Biochemist: The target is a bacterial DUF4926 domain-containing protein: MKLFDVVALTEDLLELKLYRGQVGTIVDQYEPGVFEVEFSNLTGQAYAIETLNANQLMILYHQPIGERTLV
The starting design is an 83-residue minibinder: SMRIQLAYARFLNLFYQAQREIIREGGDPEKLATLEAFRQRGQALYDAVIAREEEGEDLEVLEEEFGSAIGRVSNRILELLAQ

The predicted pose of the binder on its target:
């Protein structure tokens, strides 16, 4: 899990009004396993930027391995 | 460039949100295929701009061109969701 990965929340964060399955982008890393995550609406406007742990996140990247591309 | 990487990451973010939205609406296979074509176009734009950056092309020009091009693909995704 690294800078600019696309991630989803694995749990509700009710204090932050964030819910499991919401999609975020890693925009900074403060230390191993601690990330700044930007949550944006469909028009690309950020509605939350939060510091989260890797164990609260799931990677959503769709990177083909080597030769394969599903273009 | 961090600006190019960030712009591409935000494009992918939109793609995944769009995929979820289409699936929630019943998973129309034509919409999903069209969305995947837009992802592939975005990937091709990103790969090309990274290669040009490695060849030493002007970064400010590349950032502007990529931002504009990936933004147009993002607008296609939004249009697809509005259907």
């Amino acid at each position: 899990m690294k800078l600019f990965d696309v991630v989803a929340l694995t749990e509700d964060l009710l204090e932050l009004k964030l819910y499991r399955g919401q999609v975020g982008t890693i925009v900074d890393q403060y230390e191993p396993g601690v990330f700044e995550v930007e949550f944006s609406n469909l028009t690309g406007q950020a509605y939350a930027i939060e510091t989260l742990n890797a164990n609260q996140l799931m990677i959503l990247y769709h990177q083909p391995i080597g030769e394969r591309t599903l273009v | 460039s961090m600006r190019i990487q960030l712009a591409y990451a935000r494009f992918l973010n939109l793609f995944y949100q769009a995929q979820r939205e289409i699936i929630r609406e019943g998973g129309d296979p034509e919409k999903l295929a069209t969305l995947e074509a837009f992802r592939q176009r975005g990937q091709a734009l990103y790969d090309a701009v990274i290669a040009r950056e490695e060849e030493g092309e002007d970064l400010e020009v590349l950032e502007e061109e990529f931002g504009s091009a990936i933004g147009r693909v993002s607008n296609r995704i939004l249009e697809l969701l509005a259907q």
Where do they meet?

Structural biologist: At target strands carrying Phe4, Val6, Val23, Thr25, Glu38 and Ser40, and loops around Leu42 and His62. The binder's first helix supplies most contacts. Every structure and outcome here is a model prediction, and experiments could disagree.

Biochemist: Each mutant builds on the best binder so far, the reference. With asparagine 13 to glutamine, would binding stay the same?

Structural biologist: No, it is predicted to decrease. Asn13 hydrogen-bonds to the target's Thr25. Glutamine keeps that bond and also reaches Val23, Gly24 and the Ser40 backbone, so the contacts don't explain the loss.

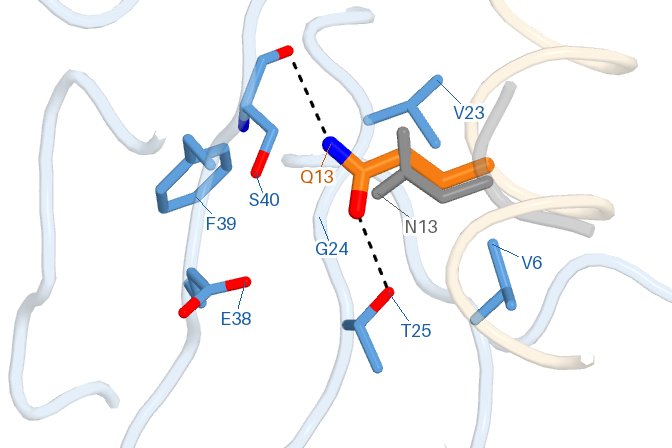
Asparagine 13 to glutamine near target Val23, Thr25 and Ser40, with the old side chain gray, the new orange and target residues blue. Dashes in these pictures mark polar contacts in a single prediction; only those that persist from model to model count as bonds in the text.

Biochemist: True or false: the arginine 39 to leucine mutant binds less tightly.

Structural biologist: False; predicted binding is roughly equal. Arg39, on the second helix, rests against the target's His62. Leucine makes no lasting contact, suggesting that this one is dispensable. The reference stays.

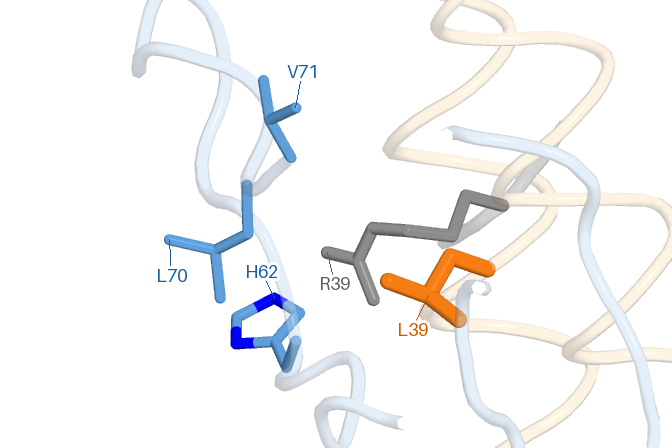
Arginine 39 to leucine beside target His62.

Biochemist: Would glutamine 17 to isoleucine cost some binding?

Structural biologist: Yes, the model says so. Gln17 lies against the target's Val23 and Leu42 and hydrogen-bonds to its Ser40 backbone. Isoleucine's side chain cannot make that bond, and the mutant has no reliable placement.

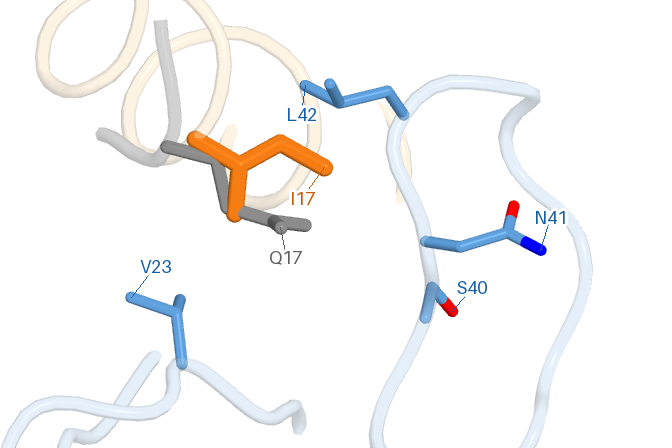
Glutamine 17 to isoleucine near target Val23, Ser40 and Leu42.

Biochemist: Is alanine 9 to leucine deleterious?

Structural biologist: Yes, severely, in the prediction. Ala9 sits against the target's Phe4, and with leucine no convincing complex emerges. There is probably room for little more than a methyl group.

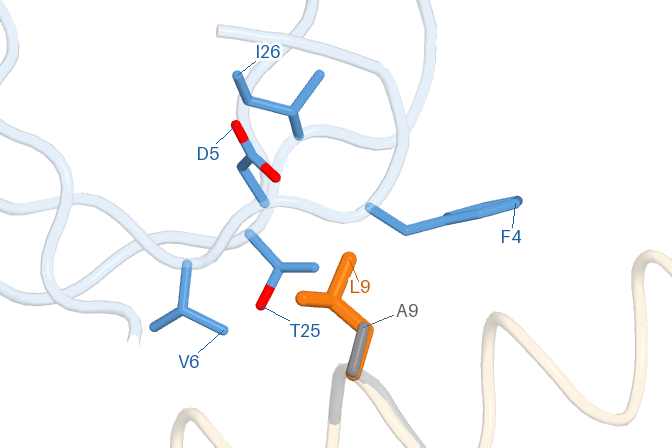
Alanine 9 to leucine, overlaid on the earlier pose near target Phe4, Val6 and Thr25.

Biochemist: What would you expect from arginine 10 to proline?

Structural biologist: Much weaker binding. Arg10 forms a salt bridge with the target's Glu38. Proline removes the charge and may also distort the first helix; how the mutant docks is uncertain.

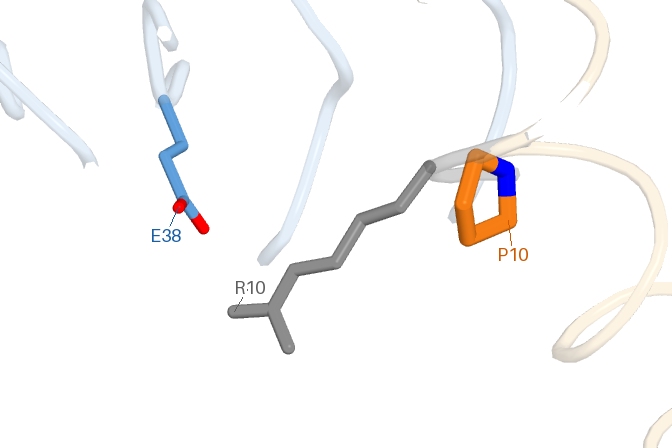
Arginine 10 to proline opposite target Glu38.

Biochemist: Would binding be unchanged by glutamine 17 to serine?

Structural biologist: No, computed binding falls, and the pose is doubtful. Serine is polar, but probably too short to replace glutamine's bond to the target's Ser40 or its packing against Val23 and Leu42.

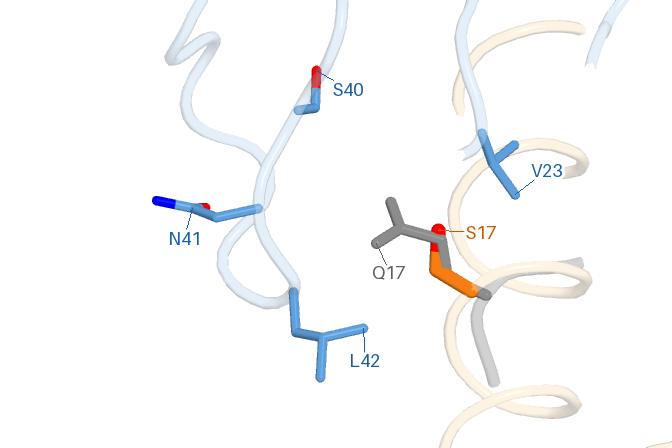
Glutamine 17 to serine near target Val23, Ser40 and Leu42.

Biochemist: True or false: methionine 2 to asparagine loosens binding.

Structural biologist: False; it is predicted to bind more tightly. Both side chains touch the target's Phe4, so the contacts leave the gain unexplained. A small polar residue may suit the helix's start. This becomes the reference.

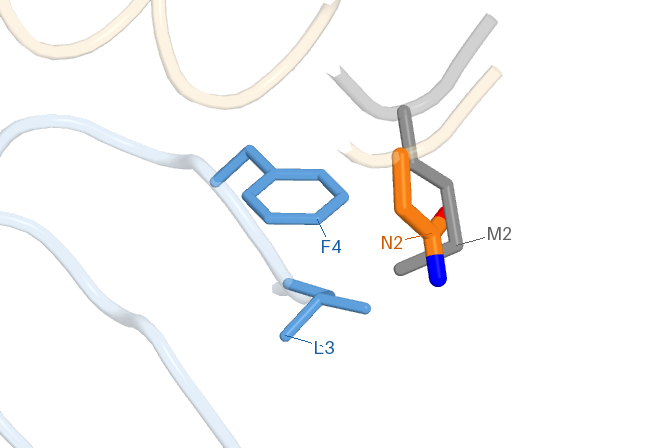
Methionine 2 to asparagine beside target Leu3 and Phe4.

Biochemist: Does glutamine 17 to alanine sacrifice any binding?

Structural biologist: Yes, a great deal in the model, with no dependable pose. Alanine has neither the amide that bonds to the target's Ser40 nor the length that covers Val23 and Leu42. Losing both may explain the larger drop.

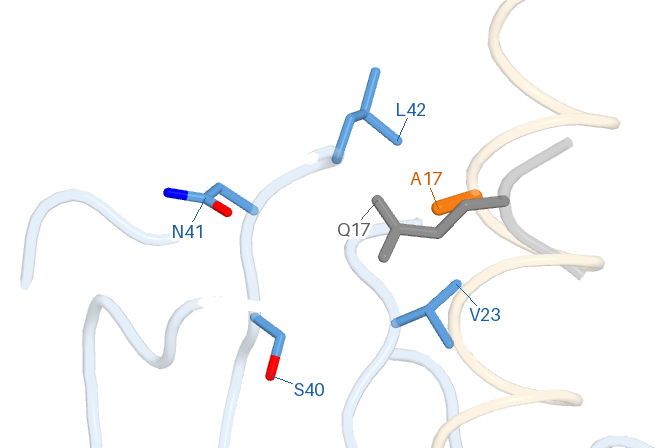
Glutamine 17 to alanine near target Val23, Ser40 and Leu42.

Biochemist: Is leucine 14 to valine harmful?

Structural biologist: No, it is predicted to help. Leu14 presses against the target's Leu42, whereas valine only grazes it. Perhaps less bulk lets that loop settle more comfortably. Val14 joins Asn2 in the reference.

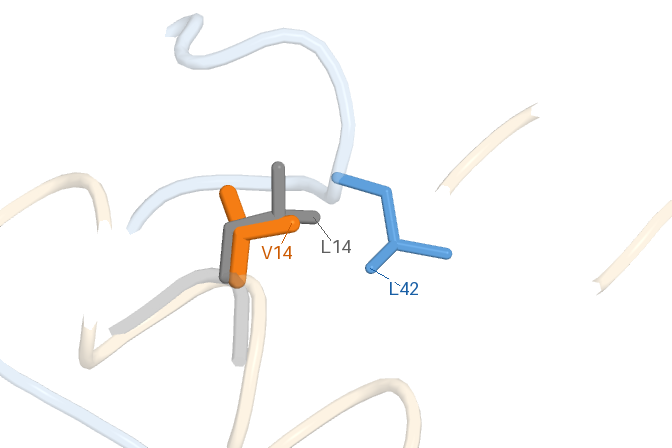
Leucine 14 to valine beside target Leu42.

Biochemist: What should I expect from glutamine 5 to glutamate, valine 14 to histidine and glutamine 17 to methionine together?

Structural biologist: Likely weaker binding. Glu5 still touches the target's Phe4, and His14 reaches Gly44. Met17 meets Asn41 and Leu42 but gives up Val23 and the Ser40 bond, while the binder's Leu81 leaves Leu42. The lost bond fits the earlier results, though no mutation is isolated.

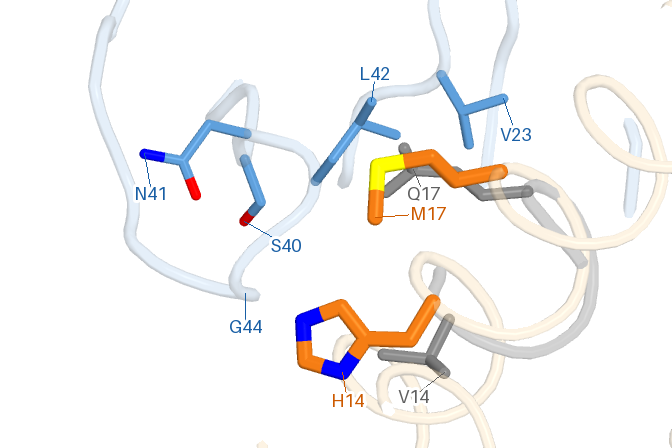
Glutamine 17 to methionine and valine 14 to histidine near target Ser40, Leu42 and Gly44.

Biochemist: If alanine 9 to valine were the only difference, would binding hold?

Structural biologist: No, predicted binding drops sharply, without a credible pose. Even valine's two extra methyl groups seem too much where alanine meets the target's Phe4.

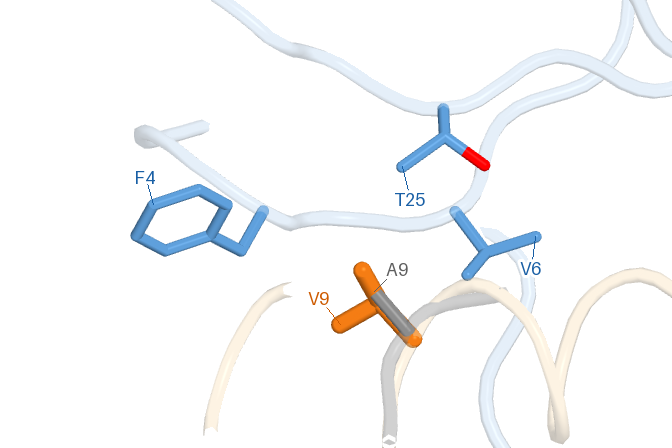
Alanine 9 to valine, overlaid on the earlier pose near target Phe4, Val6 and Thr25.

Biochemist: True or false: the glutamate 36 to histidine mutant binds less tightly.

Structural biologist: True, as modelled. Neither residue at this second-helix position touches the target consistently, so direct contacts offer no explanation. Losing a negative charge near the target's His62 might matter.

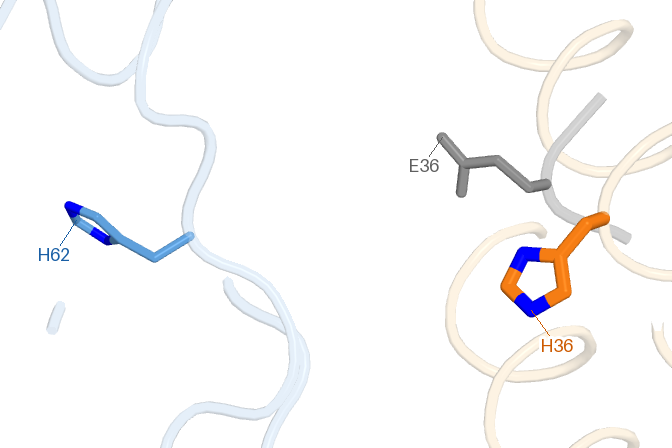
Glutamate 36 to histidine near target His62.

Biochemist: Would combining leucine 6 to valine, arginine 10 to methionine and tyrosine 16 to phenylalanine cost binding?

Structural biologist: Yes, the predicted loss is large and the pose unreliable. In the reference, Leu6 touches the target's Phe4, Arg10 pairs with Glu38, and Tyr16 covers Val6, Leu60 and Tyr61, bonding to the Tyr61 backbone. Losing the salt bridge is a plausible cause, but all three change together.

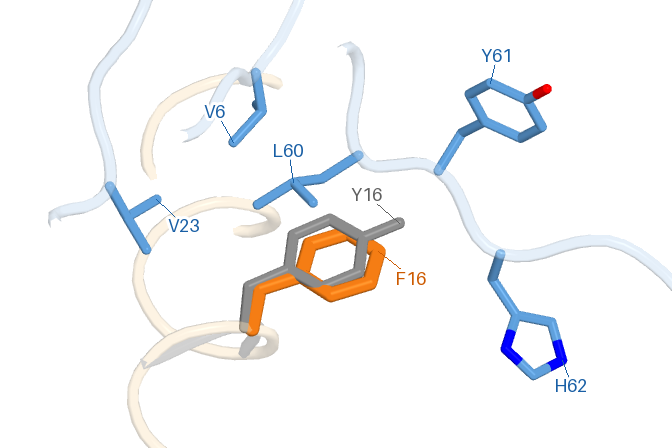
Tyrosine 16 to phenylalanine, overlaid on the earlier pose near target Val6, Leu60 and Tyr61.

Biochemist: Is asparagine 13 to methionine detrimental?

Structural biologist: Yes, the model finds it strongly so and cannot place the binder confidently. Asn13 now touches the target's Val23 while bonding to Thr25. Methionine is longer and lacks the amide. Taken with glutamine, this suggests that both length and polarity matter.

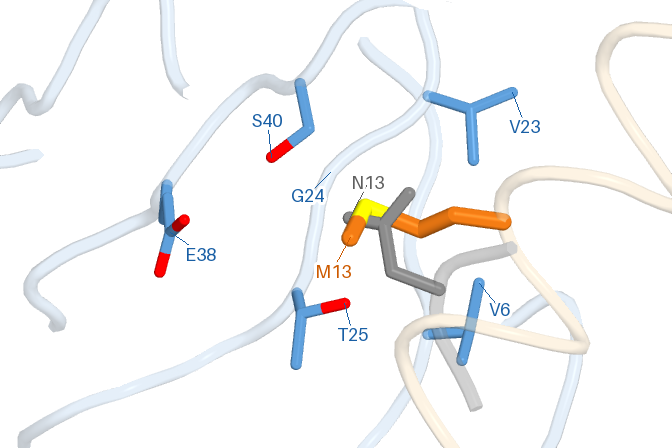
Asparagine 13 to methionine near target Val23 and Thr25.

Biochemist: What do you expect from glutamine 5 to isoleucine, leucine 78 to isoleucine and leucine 81 to arginine?

Structural biologist: Far weaker binding, with no clear docking. Gln5 lies on the target's Phe4, and both third-helix leucines on Leu42. A charge beside that hydrophobic residue could be costly, as could branching near the binder's backbone; these effects can't be separated.

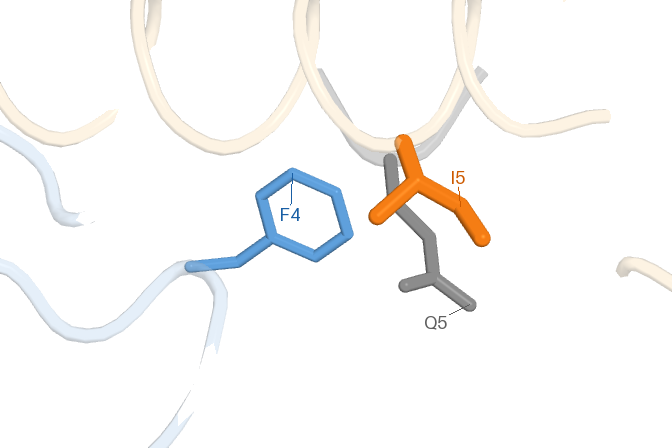
Glutamine 5 to isoleucine beside target Phe4.

Biochemist: Would binding stay level with alanine 18 to aspartate, arginine 39 to phenylalanine and leucine 78 to tyrosine?

Structural biologist: No, it is computed to decline. Asp18, like alanine, just brushes the target's Leu42; Phe39 keeps the His62 contact; and Tyr78 trades Leu42 for Thr43. The binder's Phe15 gains His62, while its Arg20 loses Gly21. Poorer hydrophobic cover for Leu42 is one possible reason.

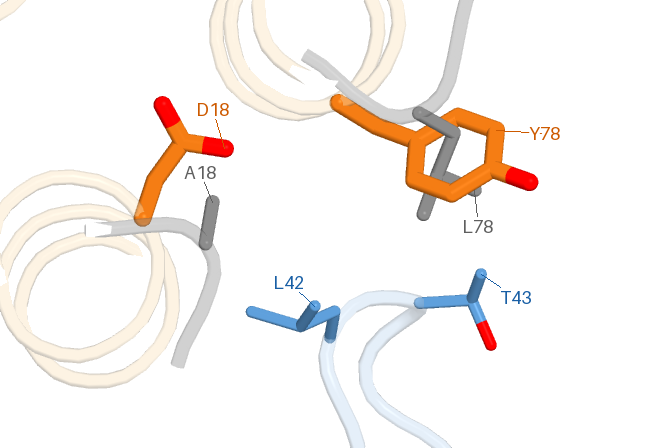
Leucine 78 to tyrosine and alanine 18 to aspartate near target Leu42 and Thr43.

Biochemist: True or false: asparagine 2 to phenylalanine, alanine 9 to tyrosine and valine 14 to alanine together weaken binding.

Structural biologist: True, greatly, in the prediction, and no trustworthy pose results. Two aromatic rings replace small residues facing the target's Phe4, and the side chain near Leu42 shrinks. Earlier results make crowding at position 9 the leading suspect, without proving it.

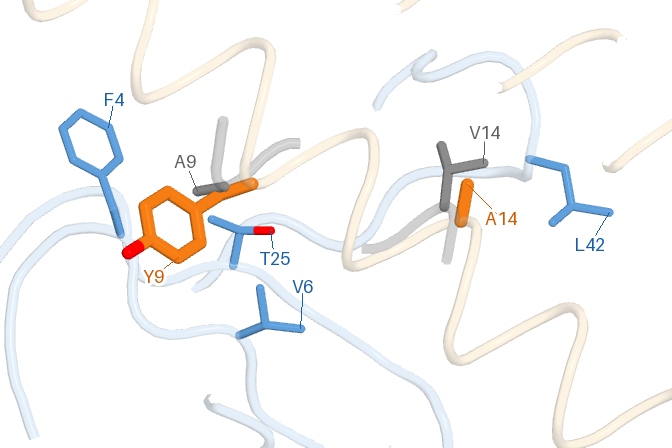
Alanine 9 to tyrosine and valine 14 to alanine near target Phe4, Val6, Thr25 and Leu42.

Biochemist: Does arginine 10 to glycine give up any binding?

Structural biologist: Yes, the modelled loss is large, and the placement uncertain. Like proline, glycine cannot pair with the target's Glu38 and is poor in helices, so both charge and helix stability may contribute.

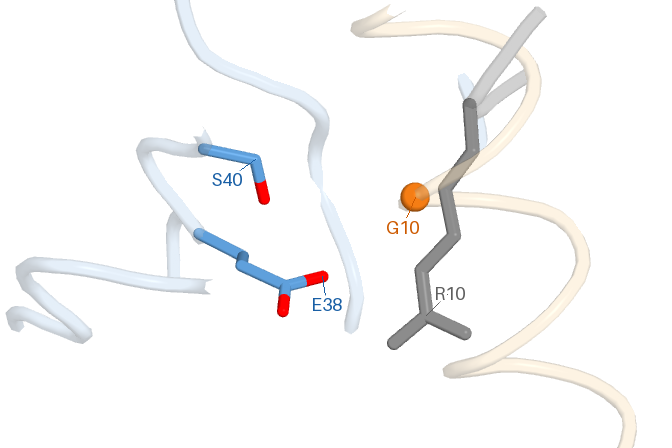
Arginine 10 to glycine near target Glu38 and Ser40.

Biochemist: Is it deleterious to combine tyrosine 16 to phenylalanine, arginine 20 to glycine and alanine 48 to glutamate?

Structural biologist: No, it is predicted to be advantageous. Phe16 still covers the target's Val6, Leu60 and Tyr61, without the backbone bond. Gly20 drops arginine's packing and hydrogen bond to Gly21, and position 48 makes no regular contact either way. The binder's Phe15 gains His62. No single mutation can be credited, but the tyrosine hydroxyl appears dispensable here. All three are kept.

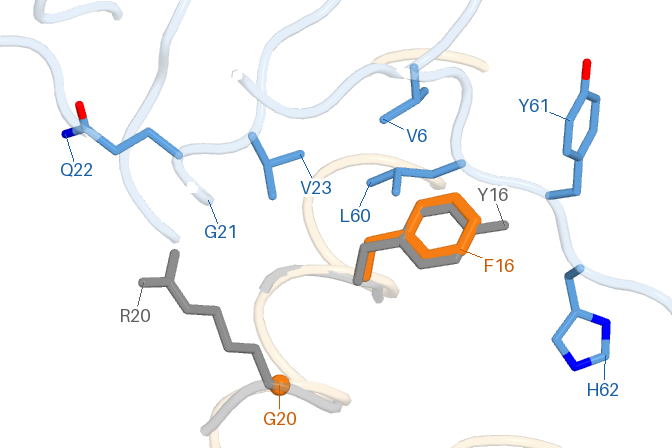
Tyrosine 16 to phenylalanine and arginine 20 to glycine near target Val6, Gly21, Leu60 and Tyr61.

Biochemist: Which design comes out best overall?

Structural biologist: That one, carrying Asn2, Val14, Phe16, Gly20 and Glu48. Its interface is confidently modelled, and its predicted binding far exceeds the start's. Its sequence is: SNRIQLAYARFLNVFFQAQGEIIREGGDPEKLATLEAFRQRGQALYDEVIAREEEGEDLEVLEEEFGSAIGRVSNRILELLAQ

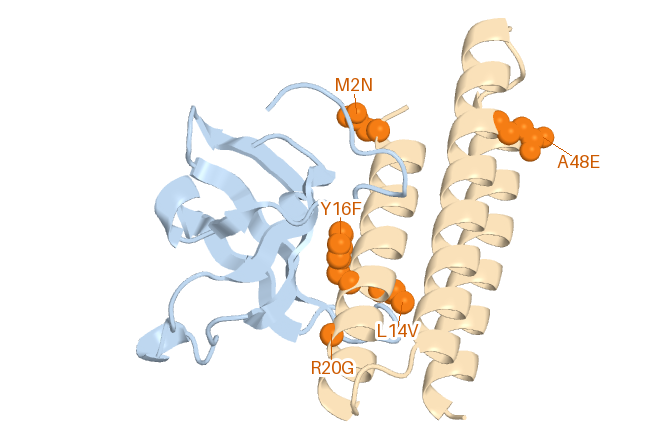
The final complex, with the target pale blue, the binder pale orange and side chains changed from the start as orange spheres.

Biochemist: So what does this target want from a binder?

Structural biologist: The predictions favor a first helix with tiny Ala9 against the target's Phe4, flanked by Asn2, Gln5 and Leu6. They favor positive Arg10 opposite Glu38, the short amide of Asn13 at Thr25, and the longer amide of Gln17 at the Ser40 backbone. An aromatic ring at binder position 16 covers the target's Val6, Leu60 and Tyr61. Around the target's Leu42, valine does better than leucine at binder position 14, with Leu78 and Leu81 providing hydrophobic cover.

Binder position 39 tolerates leucine, but Glu36 is worth keeping; in the final model it and Arg39 both hydrogen-bond to the target's His62. The predictions argue against bulk at binder position 9, proline or glycine at 10, longer side chains at 13, and giving up the amide at 17.